Nanobody recognition of a DUF2750 domain-containing protein

The target, a DUF2750 domain-containing protein from Saccharospirillaceae: MTNPMTADEQQAIVQLSAEERFEYFLEQAVATGCVWTLRGDDGGVLMSAEGKECMPVWPSEAFAATWAVDDWADCAPFMIDLDAWMQRWLPGMQTDGLSVVVFPDDAEEGLVLRPKELKKAMQETQQG

The starting nanobody, numbered sequentially along its chain: EVQLVESGGGLVQAGGSLRLSCVASGIDFDNFLLAWYRQPPGNERDWVATIYKTRTLYADSVKGRFTVSRDNAKNTLYLQMNSLEPEDTATYYCWDSVRNIWGQGTLVTVSS

This is the structural model for those sequences.
Amino acid sequence: MTNPMTADEQQAIVQLSAEERFEYFLEQAVATGCVWTLRGDDGGVLMSAEGKECMPVWPSEAFAATWAVDDWADCAPFMIDLDAWMQRWLPGMQTDGLSVVVFPDDAEEGLVLRPKELKKAMQETQQG
Amino acid sequence: EVQLVESGGGLVQAGGSLRLSCVASGIDFDNFLLAWYRQPPGNERDWVATIYKTRTLYADSVKGRFTVSRDNAKNTLYLQMNSLEPEDTATYYCWDSVRNIWGQGTLVTVSS
């Protein structure tokens, strides 16, 4: 899929605060019906954020793709349908004790939420 | 049904000013991320400015000369363009990034 947002705009958006990026992620995920993560041959990528093991998520393929470099050069953006995210992934990660880091910046920082907290925020965004 | 309509373009001399408007119908802009892009004749579409909530972001080429703003009560996005240069000549588009909807564009021609 062609990404209409240019790299210059993407770079500028990454400089928003973690809270602004989190709200943008919620809006995009609900509007597009999916979330994006990064996966390699051995499964999904995990980051250490706030002393927790976290699955990173991004609002689009293009944002996730900027991370497929260096240590993660063998990884690719991976789309998760919003229904699957809400019904299977988030509950599974809750059971596994994983957290989610939402739209991390270049320093691997972003809001870190437990799966139940993120699910609630996404449900609230779906309602308006 | 859902439309973004730009207006305010025209011919202006270098150093002049113009204010572009983009009115949404069929949806509310709310506080979603909105952008102005432009396409110079014969070139690809370039990012100009983005507004998200109270944050405004600008391409380096327009910083200090252009100001993006919105009026949610009027469902309108604005681009104030000052100190215009011939290099600003382009068709200007507004974009609702959340819904991926573009306007039809408004032409700005800056004469030397």

Every structure and binding effect here is a computed prediction, and none of these binders has been made or tested.

1. The first mutant carries F32→R in the binder's CDR1, where the phenylalanine rests against E27 on a target helix. Its predicted affinity is far lower than that of the starting design, which remains the incumbent. No reliable bound arrangement emerges, so the arginine's contacts are unknown. A positive charge beside a glutamate looks attractive on paper, but a flexible, strongly hydrated side chain may be a poor substitute for a ring that offers a firm packing surface.

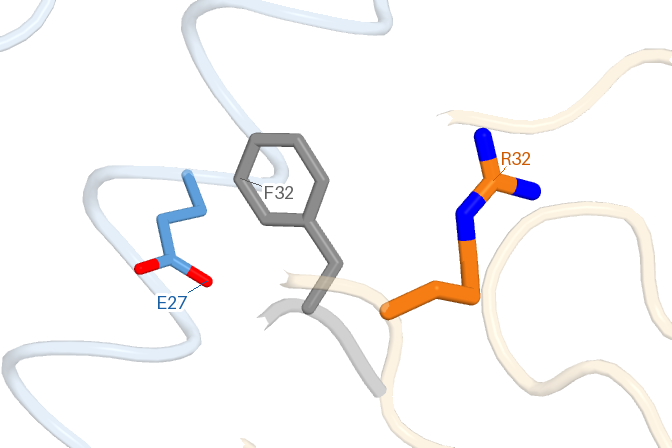
F32→R beside target E27, with the old side chain in gray, the new one in orange and target residues in blue. In every panel, a dashed line is a polar contact in that particular model; the discussion ignores those that don't recur across predictions.

2. The changes Y52→K and R55→D both fall in CDR2. The binder's Y52 lies against target L16, E20, Y24 and E27, and hydrogen-bonds to E27 and the backbone of Y24. Its R55 touches target L16 and forms a salt bridge with E20. Following these changes, the binder is expected to hold the target far less tightly, and both are discarded. The complex cannot be modelled with confidence. Losing the tyrosine ring and bringing a carboxylate near target E20 are both plausible costs, and this mutant cannot separate them.

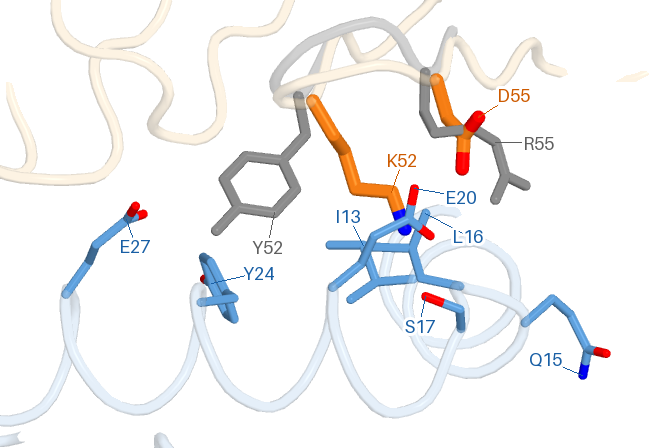
Y52→K and R55→D, laid onto the earlier design's pose, near target L16, E20, Y24 and E27.

3. Consider R55→S alone, which replaces the binder arginine that lies along target L16 and pairs with E20. The change helps predicted binding, and this mutant becomes the incumbent. The serine hydrogen-bonds to target E20, so a polar link survives without the charge or the long side chain. An exposed salt bridge often yields little once the costs of shedding water and immobilizing an arginine are paid. A short hydroxyl-bearing side chain may engage the same glutamate more cheaply.

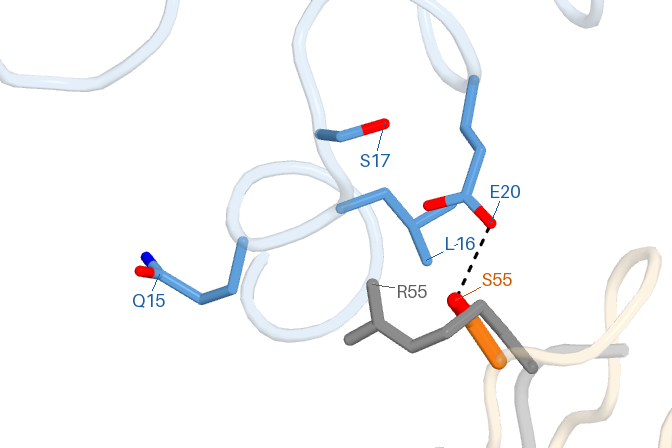
R55→S beside target L16 and E20.

4. In the binder's CDR3, S97→D and V98→L replace residues that only graze the target, the serine at Y24 and Q28 and the valine at Y24, E27, Q28 and A31. With both in the binder, computed affinity rises, and the pair joins S55 in the new incumbent. D97 hydrogen-bonds to target Y24 and Q28 and presses against Y24, while L98 settles onto Q28 and A31. The binder's K53 also gains a salt bridge with target E27. The longer side chains appear to close a gap along this helix, with the aspartate finding neutral hydrogen-bond donors on an otherwise acidic surface. Neither change can be credited separately.

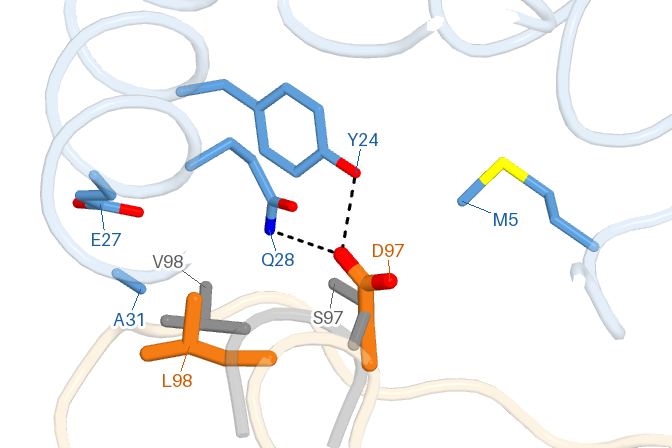
S97→D and V98→L alongside target Y24, E27, Q28 and A31.

5. The changes L33→Y and L57→M alter two binder leucines. L33, in CDR1, contacts target I13 and Y24, while L57, in CDR2, covers target A12, I13 and L16. The mutant's predicted affinity is far below the incumbent's, and it is set aside. M57 keeps the leucine's partners. Y33 keeps its own and also reaches target M5 and E9, hydrogen-bonding to the latter, but the binder's F32 loses touch with E27. The added contacts do not explain the result. The larger ring may displace its neighbors, although the methionine could also be responsible.

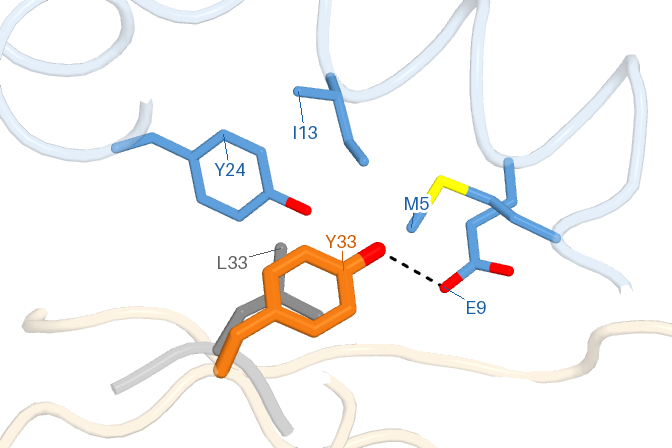
L33→Y among target M5, E9, I13 and Y24.

6. The single change Y52→I removes the binder tyrosine that, in the incumbent, spans target E20, Y24 and E27 and hydrogen-bonds to E27 and the Y24 backbone. After this change, the binder is predicted to grip the target far less tightly, so the tyrosine stays. The isoleucine touches only target Y24 and makes no hydrogen bond, and the salt bridge between binder K53 and target E27 disappears. Hydrophobicity alone seems insufficient here. A short, branched side chain has neither the ring's reach nor its polar tip.

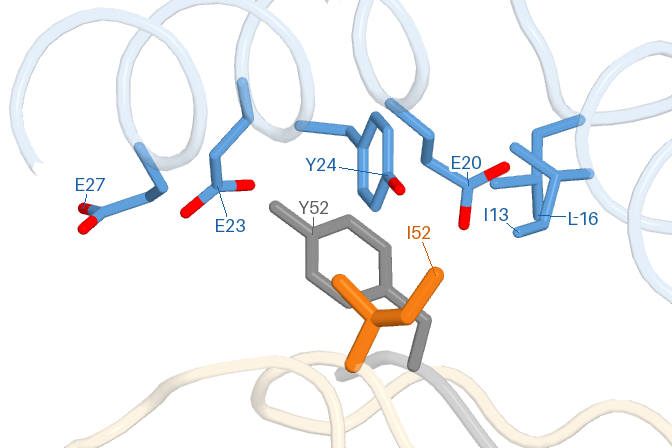
Y52→I facing target E20, E23, Y24 and E27.

7. Next come Y52→Q and D97→S. The first replaces the binder ring lying across target E20, Y24 and E27, and the second restores serine where the aspartate bonds to target Y24 and Q28. Together they badly hurt predicted binding, and neither is kept. No dependable picture of the complex results. Glutamine can form hydrogen bonds but lacks a broad aromatic face, and serine probably gives up the aspartate's hold. Earlier designs dock with S97, which casts suspicion on the glutamine without isolating its effect.

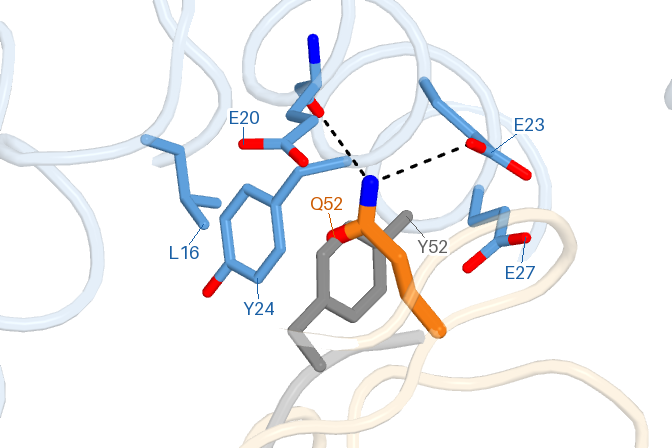
Y52→Q near target E20, Y24 and E27.

8. The change T50→Q lengthens a CDR2 residue whose hydroxyl hydrogen-bonds to target E9. When glutamine takes this place, computed affinity falls steeply, and the incumbent stands. The mutant has no well-defined docking position. Target E9 is also contacted by the binder's Y37 and W47, so space around it is probably tight. Glutamine can donate a hydrogen bond, but its extra length may prevent it from doing so without disturbing those neighbors.

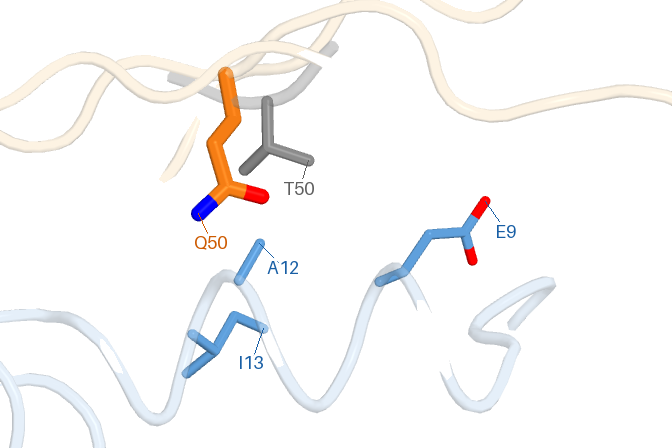
T50→Q near target E9, A12 and I13.

9. With Y52→W, a larger aromatic group replaces the binder tyrosine that contacts target E20, Y24 and E27. This mutant's affinity appears lower than the incumbent's in the prediction, and it is not carried forward. The tryptophan lies against target E23, Y24 and E27 and hydrogen-bonds to the backbone of E20, but the tyrosine's hydrogen bonds are gone. Binder F32 and K53 lose their respective packing and salt bridge with target E27, and binder D97 no longer presses on Y24. The setback is milder than with isoleucine, suggesting that an aromatic face preserves part of the fit while the extra bulk unsettles nearby residues.

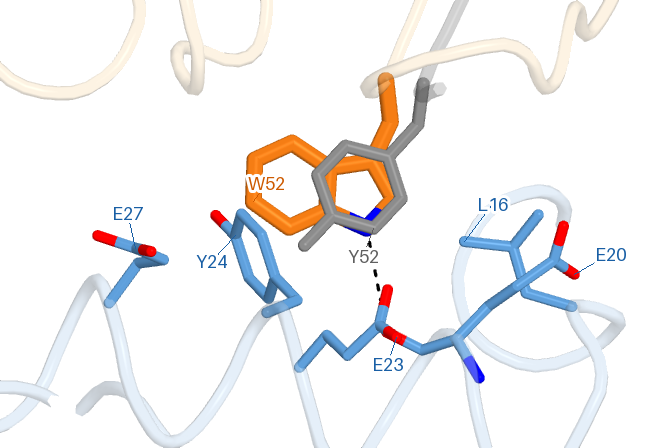
Y52→W against target E20, E23, Y24 and E27.

10. The change S55→H puts a ring in place of the binder serine that hydrogen-bonds to target E20. The resulting binder is expected to attach less tightly, and serine is retained. Histidine keeps a hydrogen bond to target E20 and adds packing against L16 and E20, but the binder's Y52 loses its contact with E20. Like the original arginine, it touches more of the target than serine does and fares worse. Bulk here may compete with a better use of the same surface.

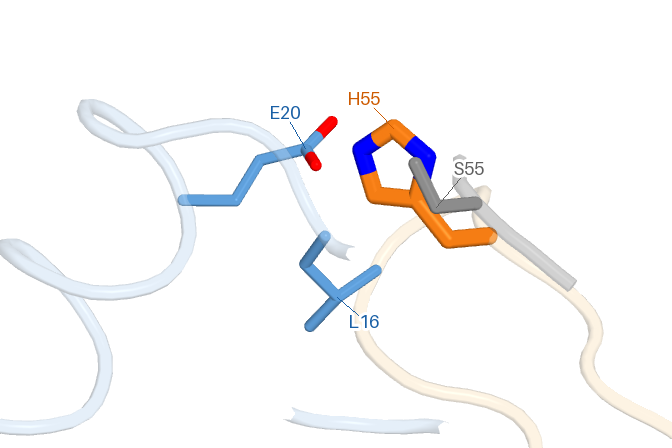
S55→H beside target L16 and E20.

11. Now take S55→G, which removes the binder side chain bonded to target E20 altogether. It greatly weakens predicted binding, and the incumbent is unchanged. Glycine makes no lasting contact with the target, and the losses spread. Binder Y52 gives up its packing on target E20 and its hydrogen bond to the Y24 backbone, while binder L33 parts from target I13. Small size alone therefore seems not to account for serine's advantage. Its hydroxyl probably anchors CDR2, and glycine may also make the loop too flexible.

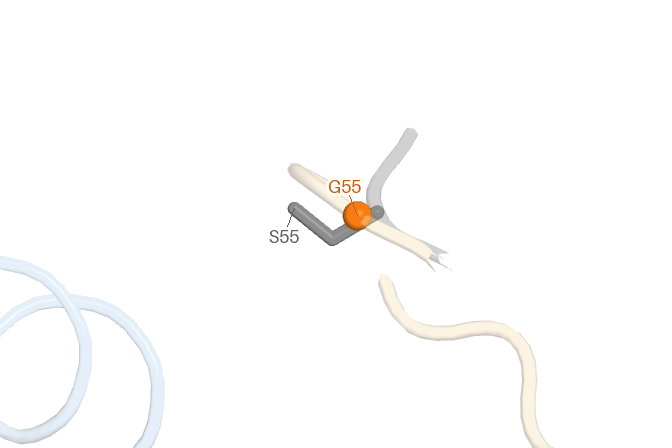
S55→G, with the old binder laid onto the new pose and no target residue close enough to be drawn.

12. This mutant combines L33→Y with L98→F, replacing binder leucines that contact target I13 and Y24, and target Q28 and A31, respectively. With both rings introduced, modelled affinity drops sharply, and the leucines stay. Y33 again extends to target M5 and hydrogen-bonds to E9. F98 lies on target Y24 and E27 instead of Q28 and A31, while binder F32 and Y52 both lose hold of E27. The phenylalanine may intrude on an already occupied patch. Both mutants containing Y33 fare poorly and lose the F32 contact, which implicates the tyrosine, although it is never tried alone.

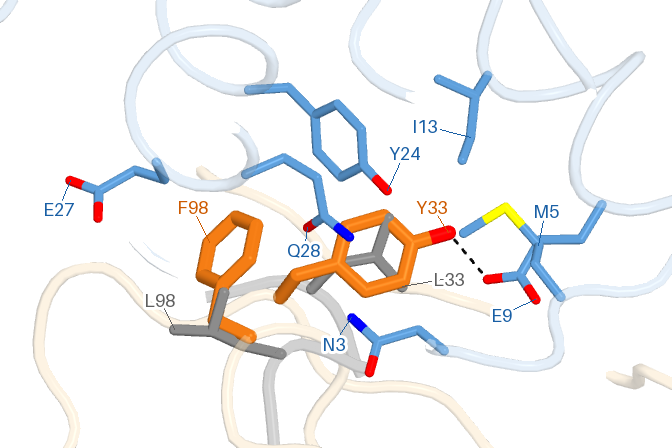
L33→Y and L98→F with target M5, E9, I13, Y24, E27 and Q28.

13. The changes T50→D and L57→A affect the binder's hydrogen bond to target E9 and its cover over target A12, I13 and L16. Predicted affinity is far lower than for the incumbent, and both are dropped. The binder's placement is too uncertain to assign contacts. Aspartate would put a negative charge where threonine meets a glutamate, and alanine would leave much of a hydrophobic patch uncovered. Either could account for the decline.

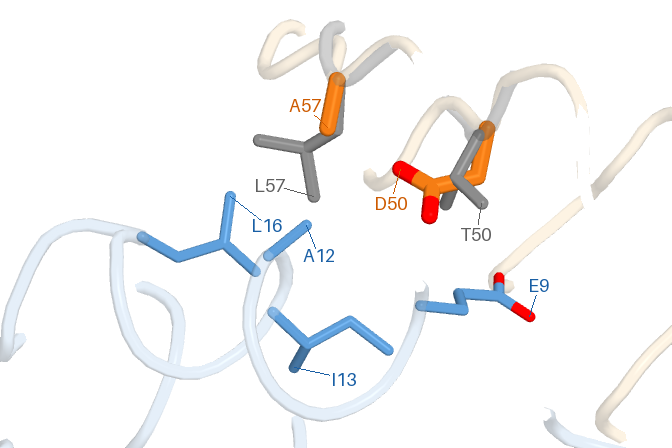
T50→D and L57→A, laid onto the earlier design's pose, near target E9, A12, I13 and L16.

14. The pair F32→G and Y52→H alters two binder rings that meet at target E27, with the tyrosine also contacting E20 and Y24. Following these changes, the binder is predicted to bind far more weakly, and neither is adopted. No convincing complex is obtained. Glycine leaves no side chain to pack with, and histidine, though aromatic and polar, is shorter than tyrosine and may not span the same partners. Their separate costs are unknown.

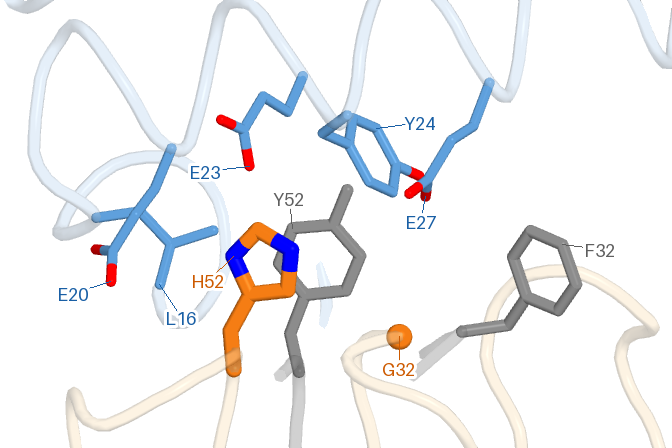
Y52→H and F32→G near target E20, Y24 and E27.

15. Consider the conservative changes F32→L and L57→I, at binder positions that contact target E27 and the A12, I13 and L16 patch, respectively. They hurt predicted binding, so the incumbent remains. L32 makes no persistent contact with the target, and I57 keeps A12 and I13 but misses L16. Both replacements are hydrophobic, so reach and shape are the likelier explanation, although the loss cannot be assigned to either one.

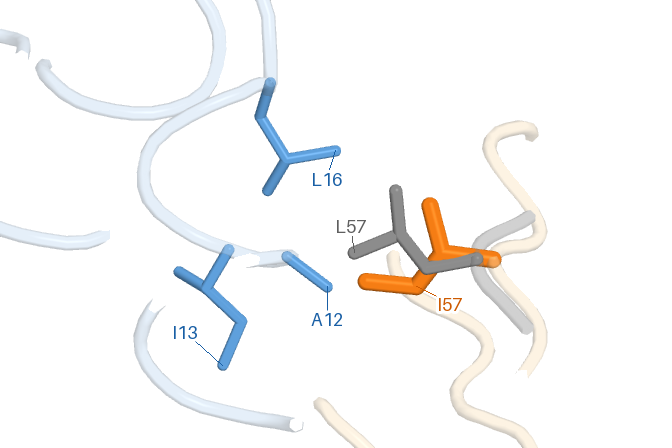
L57→I beside target A12, I13 and L16.

16. The changes L57→N and N100→G replace the binder leucine over target A12, I13 and L16 and a CDR3 asparagine that only brushes target P4. With these in the binder, computed affinity falls far below the incumbent's, and the mutant is discarded. The binder docks in a shifted position, with N57 hydrogen-bonding to target E20 and G100 making no stable contact. Binder Y37 leaves target T6 and bonds to the backbone of D8 and E9, while F32 loses E27. A polar amide may be unable to hold the hydrophobic patch, though added flexibility in CDR3 could also contribute.

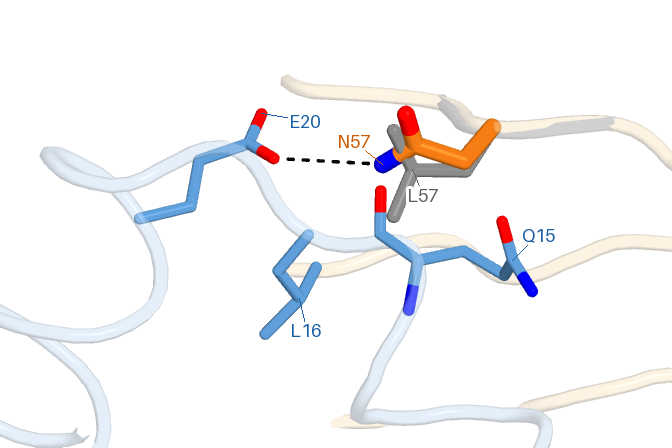
L57→N, with the old binder laid onto the new pose, near target Q15, L16 and E20.

The best design overall is mutant 4, which carries R55→S, S97→D and V98→L. It is predicted to bind far better than the starting nanobody, and its interface is modelled with confidence.

Its sequence: EVQLVESGGGLVQAGGSLRLSCVASGIDFDNFLLAWYRQPPGNERDWVATIYKTSTLYADSVKGRFTVSRDNAKNTLYLQMNSLEPEDTATYYCWDDLRNIWGQGTLVTVSS

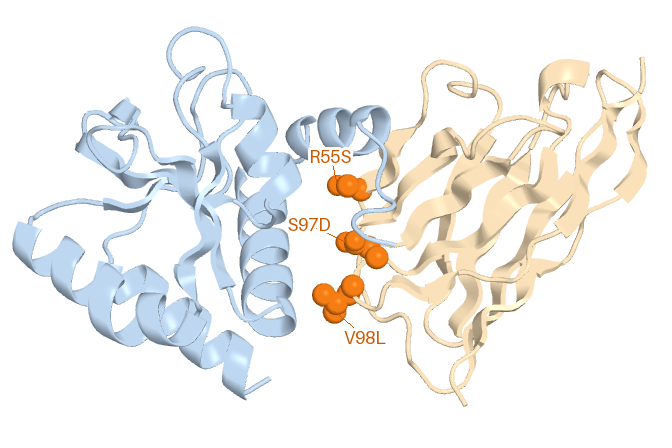
The whole final complex, with the target in pale blue, the binder in pale orange and the side chains that differ from the start as orange spheres.

The predictions favor a binder that fits closely along the target helix running through E20 to A31. Tyrosine at binder position 52 is central, combining a flat face with hydrogen bonds to target E27 and the Y24 backbone. Beside it, F32 supplies an aromatic surface for E27, and K53 a positive charge for E23 and E27. Position 55 does best with a small hydrogen-bond donor, serine, for target E20. Aspartate at 97 and leucine at 98 are favored as a pair, extending the interface over target Y24, Q28 and A31.

Elsewhere, the predictions favor a compact hydroxyl-bearing side chain at binder position 50 for target E9. They also favor keeping leucines at 33 and 57 against target A12, I13, L16 and Y24, though all evidence at those two positions comes from paired changes. Binder Y37, W47, W95 and W102 contact the target between P4 and A12, but they are never varied, so their preferences are unknown.

The predictions argue against replacing Y52, lengthening T50, and either enlarging or removing the serine side chain at 55. Less certainly, they argue against rings at 33 and 98 and against carboxylates facing target E9 or E20. Acidic as this surface is, arginine is not favored at either 32 or 55, and an added contact seems to be worth little when it costs a neighboring residue its own.